Side-chain edits in a minibinder against a STAS/SEC14 domain protein

The surface this binder covers, on a STAS/SEC14 domain-containing protein from Comamonadaceae, is made of several loops and the helical turns beside them. The binder is 66 residues long and lays two helices across it. All structures and binding effects described here are predicted by computation, and none is an experimental finding.

Target sequence: MKSPVLRTSQFQSTAFSPHGEVALWFEDQILYYDVTGPLNTEVIECLAVAQTEFLKRIEPQGPWGSIAVCKISAVMGPECLARYGAMMATPKPAGKTPVATAFVMGPDVDGYRLMAPLFAKIYAGIQRPFLTVETLEAGRQWVCAQIAQAQKAQT

Starting binder: SKEIDEELMKILKKILKKFEKNPSPENEERLRFQVKKLLSYMESEESKKSFRKAFKEGLKEIKEKQ

Modelled complex:
Amino acid sequence: MKSPVLRTSQFQSTAFSPHGEVALWFEDQILYYDVTGPLNTEVIECLAVAQTEFLKRIEPQGPWGSIAVCKISAVMGPECLARYGAMMATPKPAGKTPVATAFVMGPDVDGYRLMAPLFAKIYAGIQRPFLTVETLEAGRQWVCAQIAQAQKAQT
Amino acid sequence: SKEIDEELMKILKKILKKFEKNPSPENEERLRFQVKKLLSYMESEESKKSFRKAFKEGLKEIKEKQ
């Protein structure tokens, strides 16, 4: 069952037209982020709020994963990247973090080669399994395998 | 890092080409935003100068065709 969609623009108070948006929904133990870049620090701050609110509404049960589908541009300045890293490093209650994260970033996403290793460094720093893939199907296959592994470890 | 400057130039050329296909005030603001952020990754002032020059020349050529 697919959840309702929550958007970061619902948490912004100012005009933002050239600075992107993130939409969130939950389906089949995966939290999806539909990312329209390039993102700025304001959108990252809105994402932190939206994600917290969304997880309160969904209350995922058992191991779950996340997939960010990236569109247009992955370009993120060092300040914005540092803000995102700080968001990821913030301790969260049990069950409020995914067991694995995949980013879908193909060659049509501006800056994908530059940004992929920078994102991977953030996730390595919090010891969360992470990779970038070119297709949603590949992302789902990998994330589902990570979920299954975590489920088996619980039993 | 030595290959980072080459990658940044490739990104610049690609986003300029995208702007050329759809030049609007909103897309120019988006282009300028990305260029400013890409500059933050360059290691030397010489590289930044070359990058800025390539951007200015590329944007000028696009606008002269419009």
């Amino acid at each position: 069952m697919k959840s309702p969609v929550l958007r970061t623009s619902q948490f912004q108070s100012t005009a933002f037209s050239p600075h992107g948006e993130v939409a969130l929904w939950f389906e089949d133990q995966i939290l999806y982020y539909d990312v329209t870049g390039p993102l700025n620090t304001e959108v990252i701050e809105c994402l932190a709020v939206a994600q917290t609110e969304f997880l309160k509404r969904i209350e995922p049960q058992g191991p779950w994963g996340s997939i960010a589908v990236c569109k247009i541009s992955a370009v993120m300045g060092p300040e914005c990247l540092a803000r995102y890293g700080a968001m990821m490093a913030t301790p969260k209650p049990a069950g409020k973090t995914p067991v694995a994260t995949a980013f879908v970033m193909g060659p049509d996403v501006d800056g994908y080669r530059l940004m992929a290793p920078l994102f991977a460094k953030i996730y390595a720093g919090i010891q969360r399994p992470f990779l970038t893939v070119e297709t949603l199907e590949a992302g789902r296959q990998w994330v589902c395998a990570q979920i299954a592994q975590a489920q088996k470890a619980q039993t | 890092s030595k290959e980072i400057d080459e990658e940044l130039m490739k990104i610049l050329k690609k986003i300029l080409k995208k702007f050329e296909k759809n030049p609007s005030p909103e897309n120019e603001e988006r282009l300028r935003f990305q260029v400013k952020k890409l500059l933050s990754y360059m290691e030397s002032e010489e590289s930044k100068k070359s990058f800025r020059k390539a951007f200015k020349e590329g944007l000028k050529e696009i606008k002269e065709k419009q």

The binder's first helix runs along target residues Pro107 to Leu114. Its second crosses the loops bearing target Pro18, Pro38 and Ser73 to Gly77, and reaches target Pro78, Leu114 and Leu118. Each mutant is made from the best design so far and compared with it; edited residues always belong to the binder.

The first mutant changes Glu29, which rests against target Pro18 from the second helix, to Lys. Predicted binding is greatly weakened. Lys29 finds no lasting partner, so losing touch with this loop may contribute, though that seems a small cause for so large a drop.

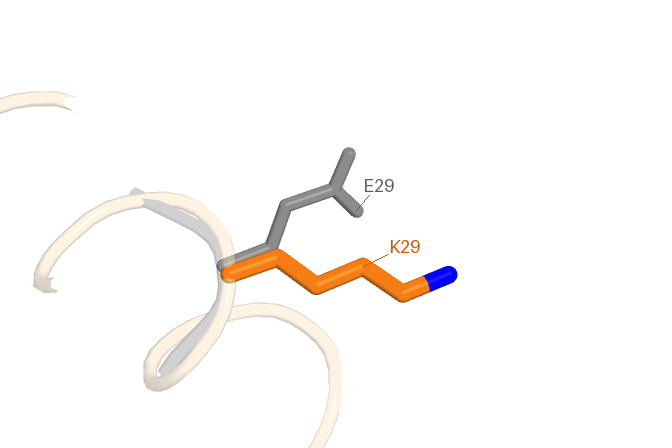
Glu29 to Lys, with the old side chain gray and the new one orange; target residues, blue in these close-ups, are too distant to appear. In every panel, a dashed line is a polar contact in that particular model; only those that persist from model to model count as bonds in the text.

The next mutant combines Leu8 to Ile, Arg30 to Tyr and Lys37 to Arg. The original residues respectively graze target Leu114, lie against Pro38 and meet Gly77. Its affinity is estimated to be far lower. Ile8 settles against target Leu114, Tyr30 touches His19, Pro38 and Ile72, and Arg37 keeps Gly77. Binder Tyr41 gains target Met115, while binder Glu29 loses Pro18. The added contacts bring no net benefit, and no single edit can be blamed.

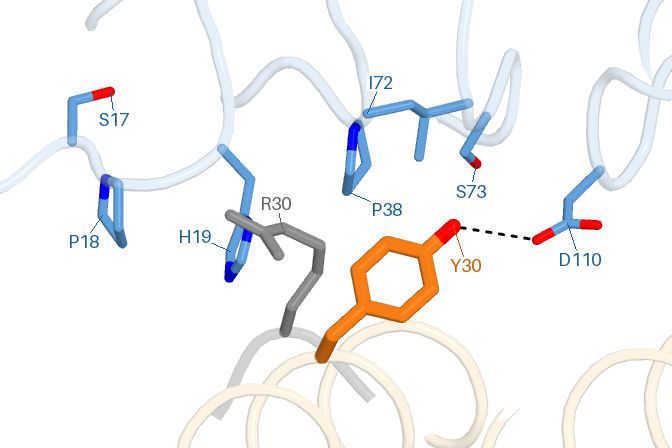
Arg30 to Tyr, near target His19, Pro38 and Ile72.

Arg30, the neighbor of target Pro38, is then changed to Phe on its own. This makes the design a much poorer binder in the prediction, and no reliable arrangement of the complex emerges. A rigid ring may suit these loops less well than a flexible chain with a charged tip.

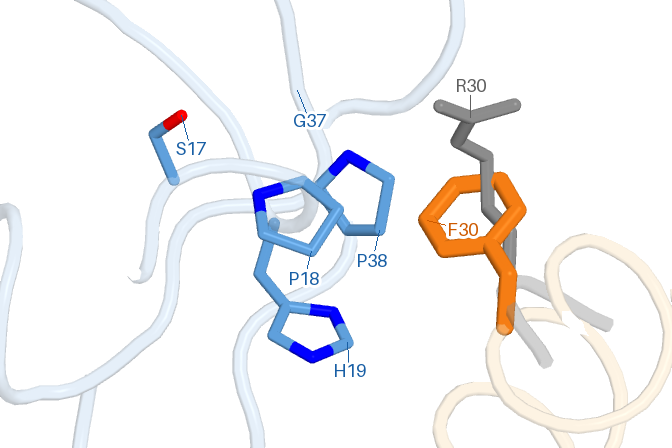
Arg30 to Phe, near target Pro18, His19 and Pro38.

Glu7 to Asp, Lys37 to Trp and Tyr41 to Leu come together. Glu7 touches target Arg113 and Leu114, and Lys37 touches Gly77. Tyr41 hydrogen-bonds to the target's Met76 backbone and lies against Gly77, Pro78, Leu114 and Leu118. The edits are predicted to leave a far poorer binder, whose placement is uncertain. Leucine cannot reproduce tyrosine's hydrogen bond or broad ring, a plausible cause that is not separated from the other edits.

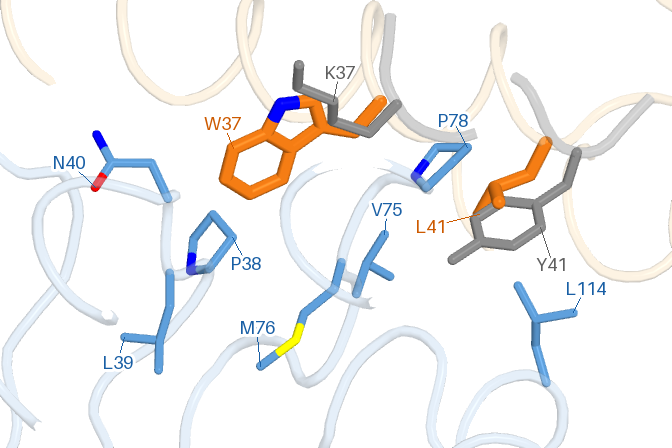
Tyr41 to Leu and Lys37 to Trp, with target Val75, Met76, Pro78 and Leu114.

Ile15, which leans on target Asp110 from the first helix, becomes Thr. Modelled binding is sharply weakened, and the binder cannot be placed with assurance. Threonine is smaller, more polar and less suited to a helix, so it may undermine both this contact and the binder's own packing.

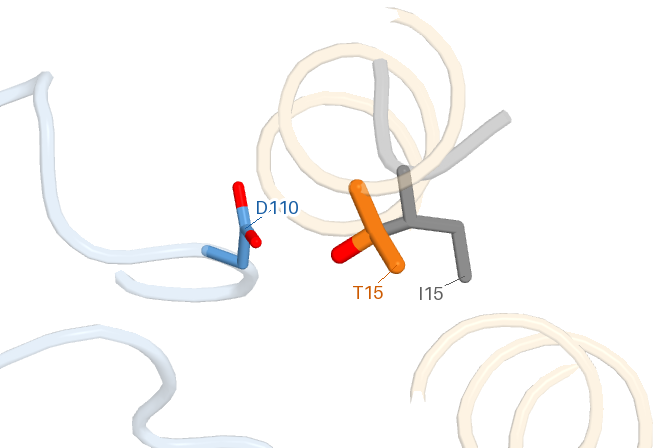
Ile15 to Thr, overlaid on the earlier complex beside target Asp110.

Another mutant joins Glu7 to Ala, Glu26 to Met and Arg30 to Trp. Glu7 meets target Arg113 and Leu114, Glu26 has no regular partner, and Arg30 meets Pro38. Estimated affinity is far lower, with no dependable model of the complex. The ring at position 30 is a suspect, given the Phe result, but shortening residue 7 could also matter.

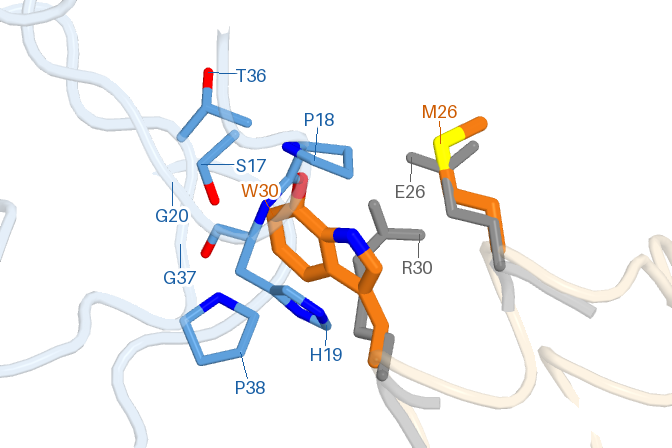
Arg30 to Trp and Glu26 to Met, near target Pro18, His19 and Pro38.

Glu20, in the first helix and without a lasting target contact, is changed to Ala. The edit makes the design a better predicted binder and is carried forward. Ala20 also stays clear of the target, so its contacts do not explain the gain. Alanine favors helices and may steady the binder's fold.

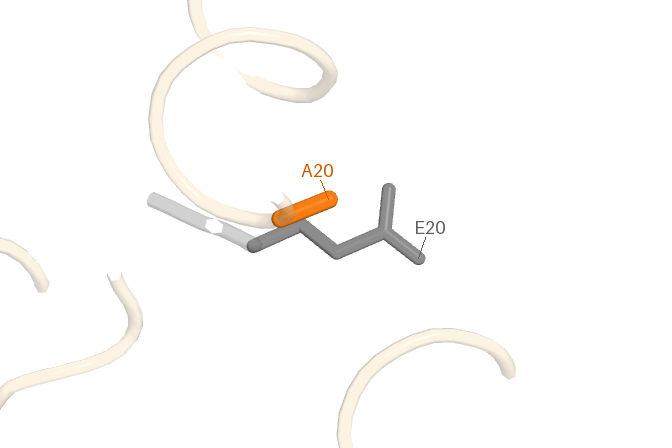
Glu20 to Ala, with no target residue near enough to be drawn.

In this design, Gln34 lies against target Pro38 and Val75 and hydrogen-bonds to Ser73. Changing it to Ile is predicted to leave a much poorer binder. Ile34 keeps the nonpolar contacts but not the hydrogen bond, and binder Arg30 loses target Pro38. Isoleucine branches next to the backbone, and that shape may fit badly here, apart from any cost of the missing bond.

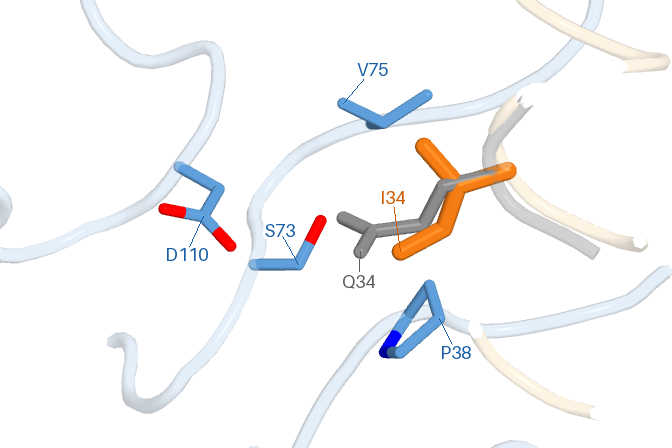
Gln34 to Ile, among target Pro38, Ser73 and Val75.

Glu29, still against target Pro18, is next changed to Ile. Computed binding is greatly weakened. Ile29 only brushes Pro18, and binder Gln34 loses target Val75. The shorter, branched side chain may reach the loop too poorly to keep the second helix seated.

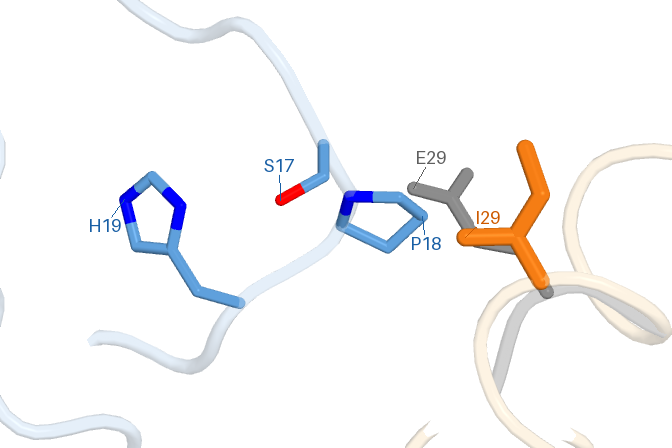
Glu29 to Ile, beside target Ser17, Pro18 and His19.

Arg30, which now touches target Pro18, Pro38 and Ile72, is changed to Trp alone. Affinity is estimated to be lower than that of the best design so far. Trp30 meets target His19 and Pro38, and the binder shifts. Its Ile4 gains target Arg113 and Leu114 and its Glu7 bonds to the Gly111 backbone, but its Ile11 leaves Gly111 and Leu114 and its Lys14 loses the bond to the Pro107 backbone. The bulky ring seems to be accommodated at the first helix's expense.

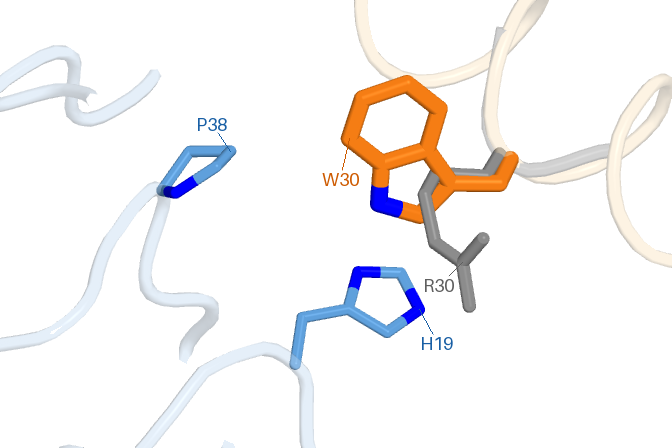
Arg30 to Trp, with the old binder overlaid on the new pose, near target His19 and Pro38.

Glu26 to Met, Glu29 to Asp and Lys37 to Leu follow as a set. Glu26 has no settled contact, while Glu29 touches target Pro18 and Lys37 touches Gly77. Together they make a poorer binder in the model. Met26 remains unengaged, Asp29 trades Pro18 for a faint touch on target His19, and Leu37 adds Val75 to Gly77. Aspartate's shorter reach may matter, although the effects cannot be separated.

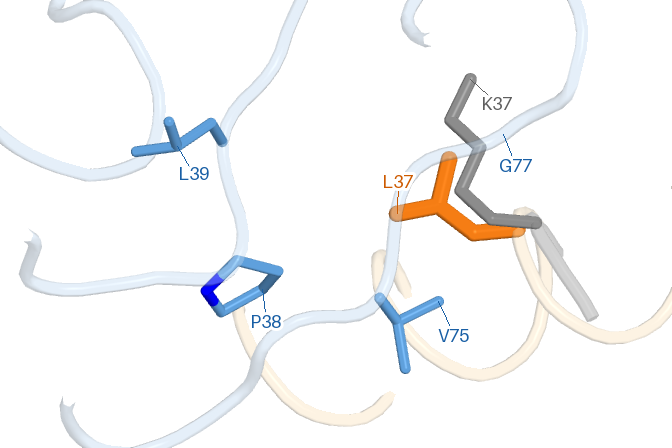
Lys37 to Leu, near target Pro38, Leu39, Val75 and Gly77.

The next mutant carries Glu7 to Leu, Ile15 to Met and Lys37 to Gln. At this stage Glu7 only skims target Arg113 and Leu114, Ile15 rests on Asp110, and Lys37 rests on Gly77. The edits are predicted to leave a better binder, and all three are kept. Leu7 sits against target Arg113 and Leu114, Met15 retains Asp110, and Gln37 adds a hydrogen bond to the Gly77 backbone. Leucine plausibly suits the nonpolar patch, and an amide the exposed backbone, but none can be credited individually.

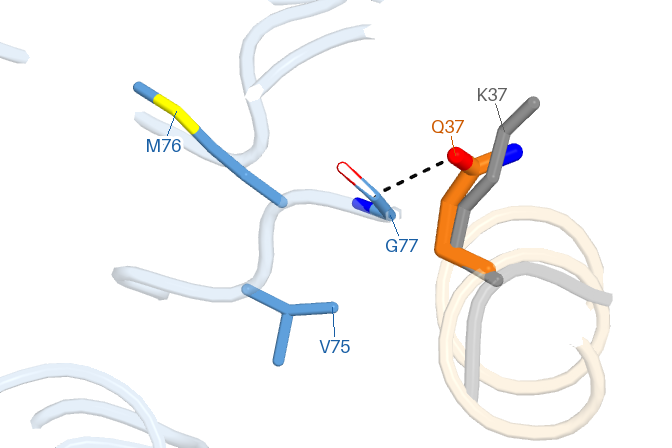
Lys37 to Gln, beside target Val75, Met76 and Gly77.

On this background, Glu29, again touching target Pro18, becomes Arg. Predicted binding is essentially unchanged, and Glu stays. Arg29 lies against target His19 instead. Positive charge alone is therefore unlikely to explain the Lys result; reaching the loop may matter more, though the backgrounds differ.

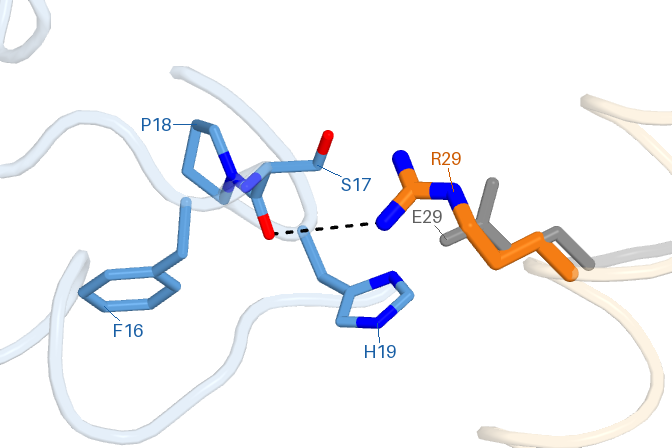
Glu29 to Arg, beside the target loop from Phe16 to His19.

Gln34, with its bond to target Ser73 and its contacts with Pro38 and Val75, is changed to Met. Estimated affinity is close to that of the best design so far, and Gln is retained. Met34 keeps Pro38 and Val75 without the bond, while binder Glu29 loses target Pro18 and binder Gln37 loses its bond to Gly77. These interactions appear dispensable here, perhaps because methionine, unlike isoleucine, preserves glutamine's slender shape.

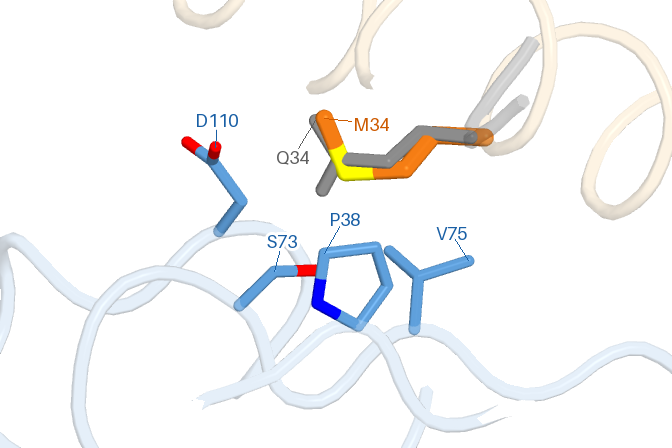
Gln34 to Met, among target Pro38, Ser73 and Val75.

Glu29 to Ile is then joined by Leu38 to Glu and Tyr41 to Glu. Glu29 touches target Pro18, Leu38 covers Val75, and Tyr41 bonds to the Met76 backbone amid Gly77, Pro78, Leu114 and Leu118. The edits make a far poorer predicted binder with no trustworthy placement. Burying carboxylates against this nonpolar surface is probably costly, and Ile29 has already fared badly alone.

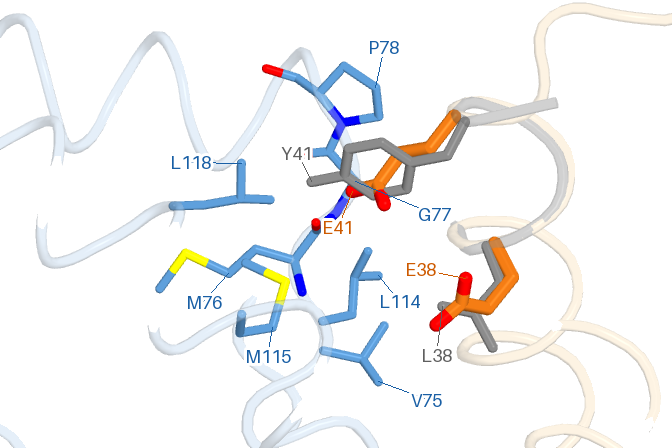
Tyr41 to Glu and Leu38 to Glu, overlaid on the earlier complex near target Val75, Met76, Leu114 and Leu118.

Leu7 to Ala, Gln34 to Leu and Leu38 to Val alter both helices. Leu7 covers target Arg113 and Leu114, Gln34 meets Pro38, Ser73 and Val75, and Leu38 meets Val75. The mutant is predicted to be a much poorer binder, and its position on the target is unresolved. Smaller side chains at 7 and 38 may leave gaps while a branched one fits awkwardly at 34.

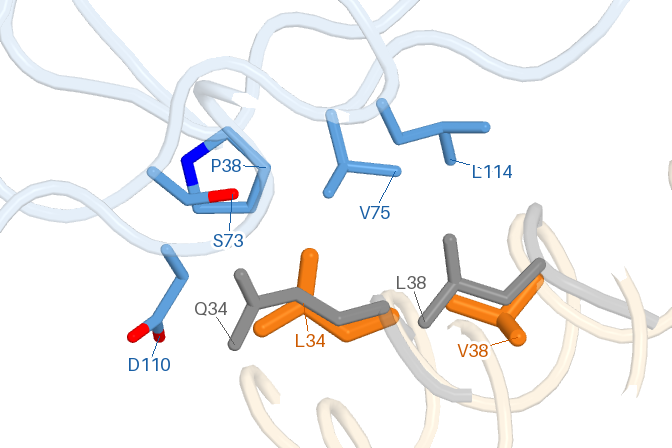
Gln34 to Leu and Leu38 to Val, near target Pro38, Ser73, Val75 and Leu114.

Met15 to His, Lys18 to Tyr and Arg30 to Trp each introduce a ring. Met15 touches target Asp110 and Arg30 touches Pro38, while Lys18 forms a salt bridge with Asp110 and hydrogen-bonds to the backbones of Ile72 and Asp108. Modelled binding is severely weakened, and no credible complex results. Tyrosine cannot replace lysine's charge, but Trp30 is unfavorable by itself, so the cause may be shared.

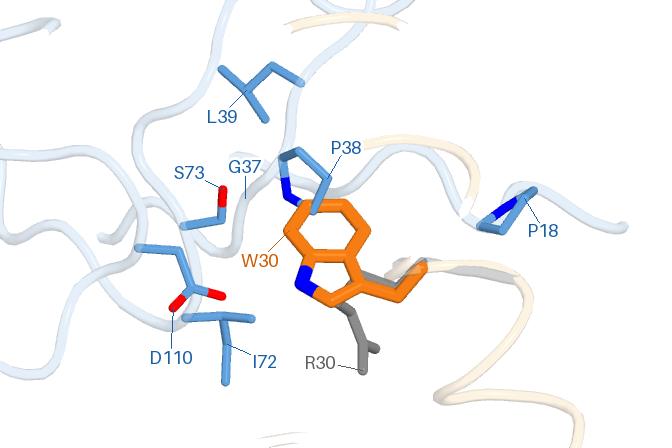
Arg30 to Trp, overlaid on the earlier complex near target Pro18, Pro38 and Ile72.

The best design overall carries Glu7 to Leu, Ile15 to Met, Glu20 to Ala and Lys37 to Gln. It is predicted to bind far better than the starting binder, with a confidently modelled interface.

Final binder: SKEIDELLMKILKKMLKKFAKNPSPENEERLRFQVKQLLSYMESEESKKSFRKAFKEGLKEIKEKQ

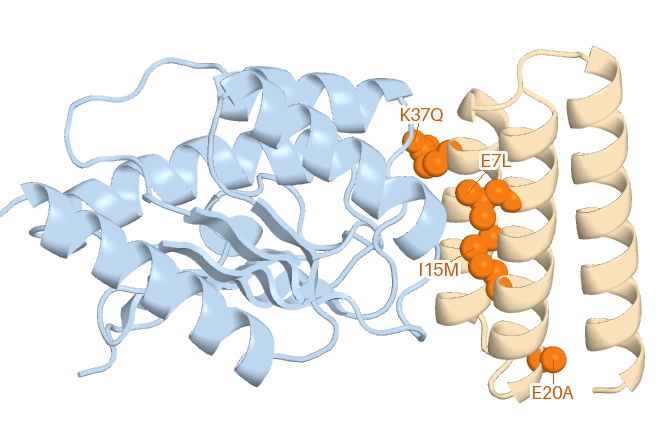
The final complex, with the target pale blue, the binder pale orange and the side chains that differ from the start as orange spheres.

On the first helix, the predictions favor nonpolar side chains at binder positions 7 and 11 over target Leu114, and Met or Ile rather than Thr at 15. Binder Lys14 bonds to the target's Pro107 backbone and Lys18 pairs with Asp110, although neither is tested alone. Away from the interface, Ala is preferred to Glu at 20.

On the second helix, they favor a long side chain that reaches the target's Pro18 and His19 loop from position 29, either Glu or Arg, though not Lys. They favor Arg at 30 and an unbranched Gln or Met at 34, with Gln37 as part of a beneficial combination. Binder Phe33 covers target Pro38, Leu38 covers Val75, and Tyr41 spans Met76 to Pro78, Leu114 and Leu118; the case for keeping these rests on contacts and, for the latter two, combined edits. The predictions argue against aromatic rings at 30 and Ile at 29 or 34 and, less directly, against smaller or charged residues at 38 and 41.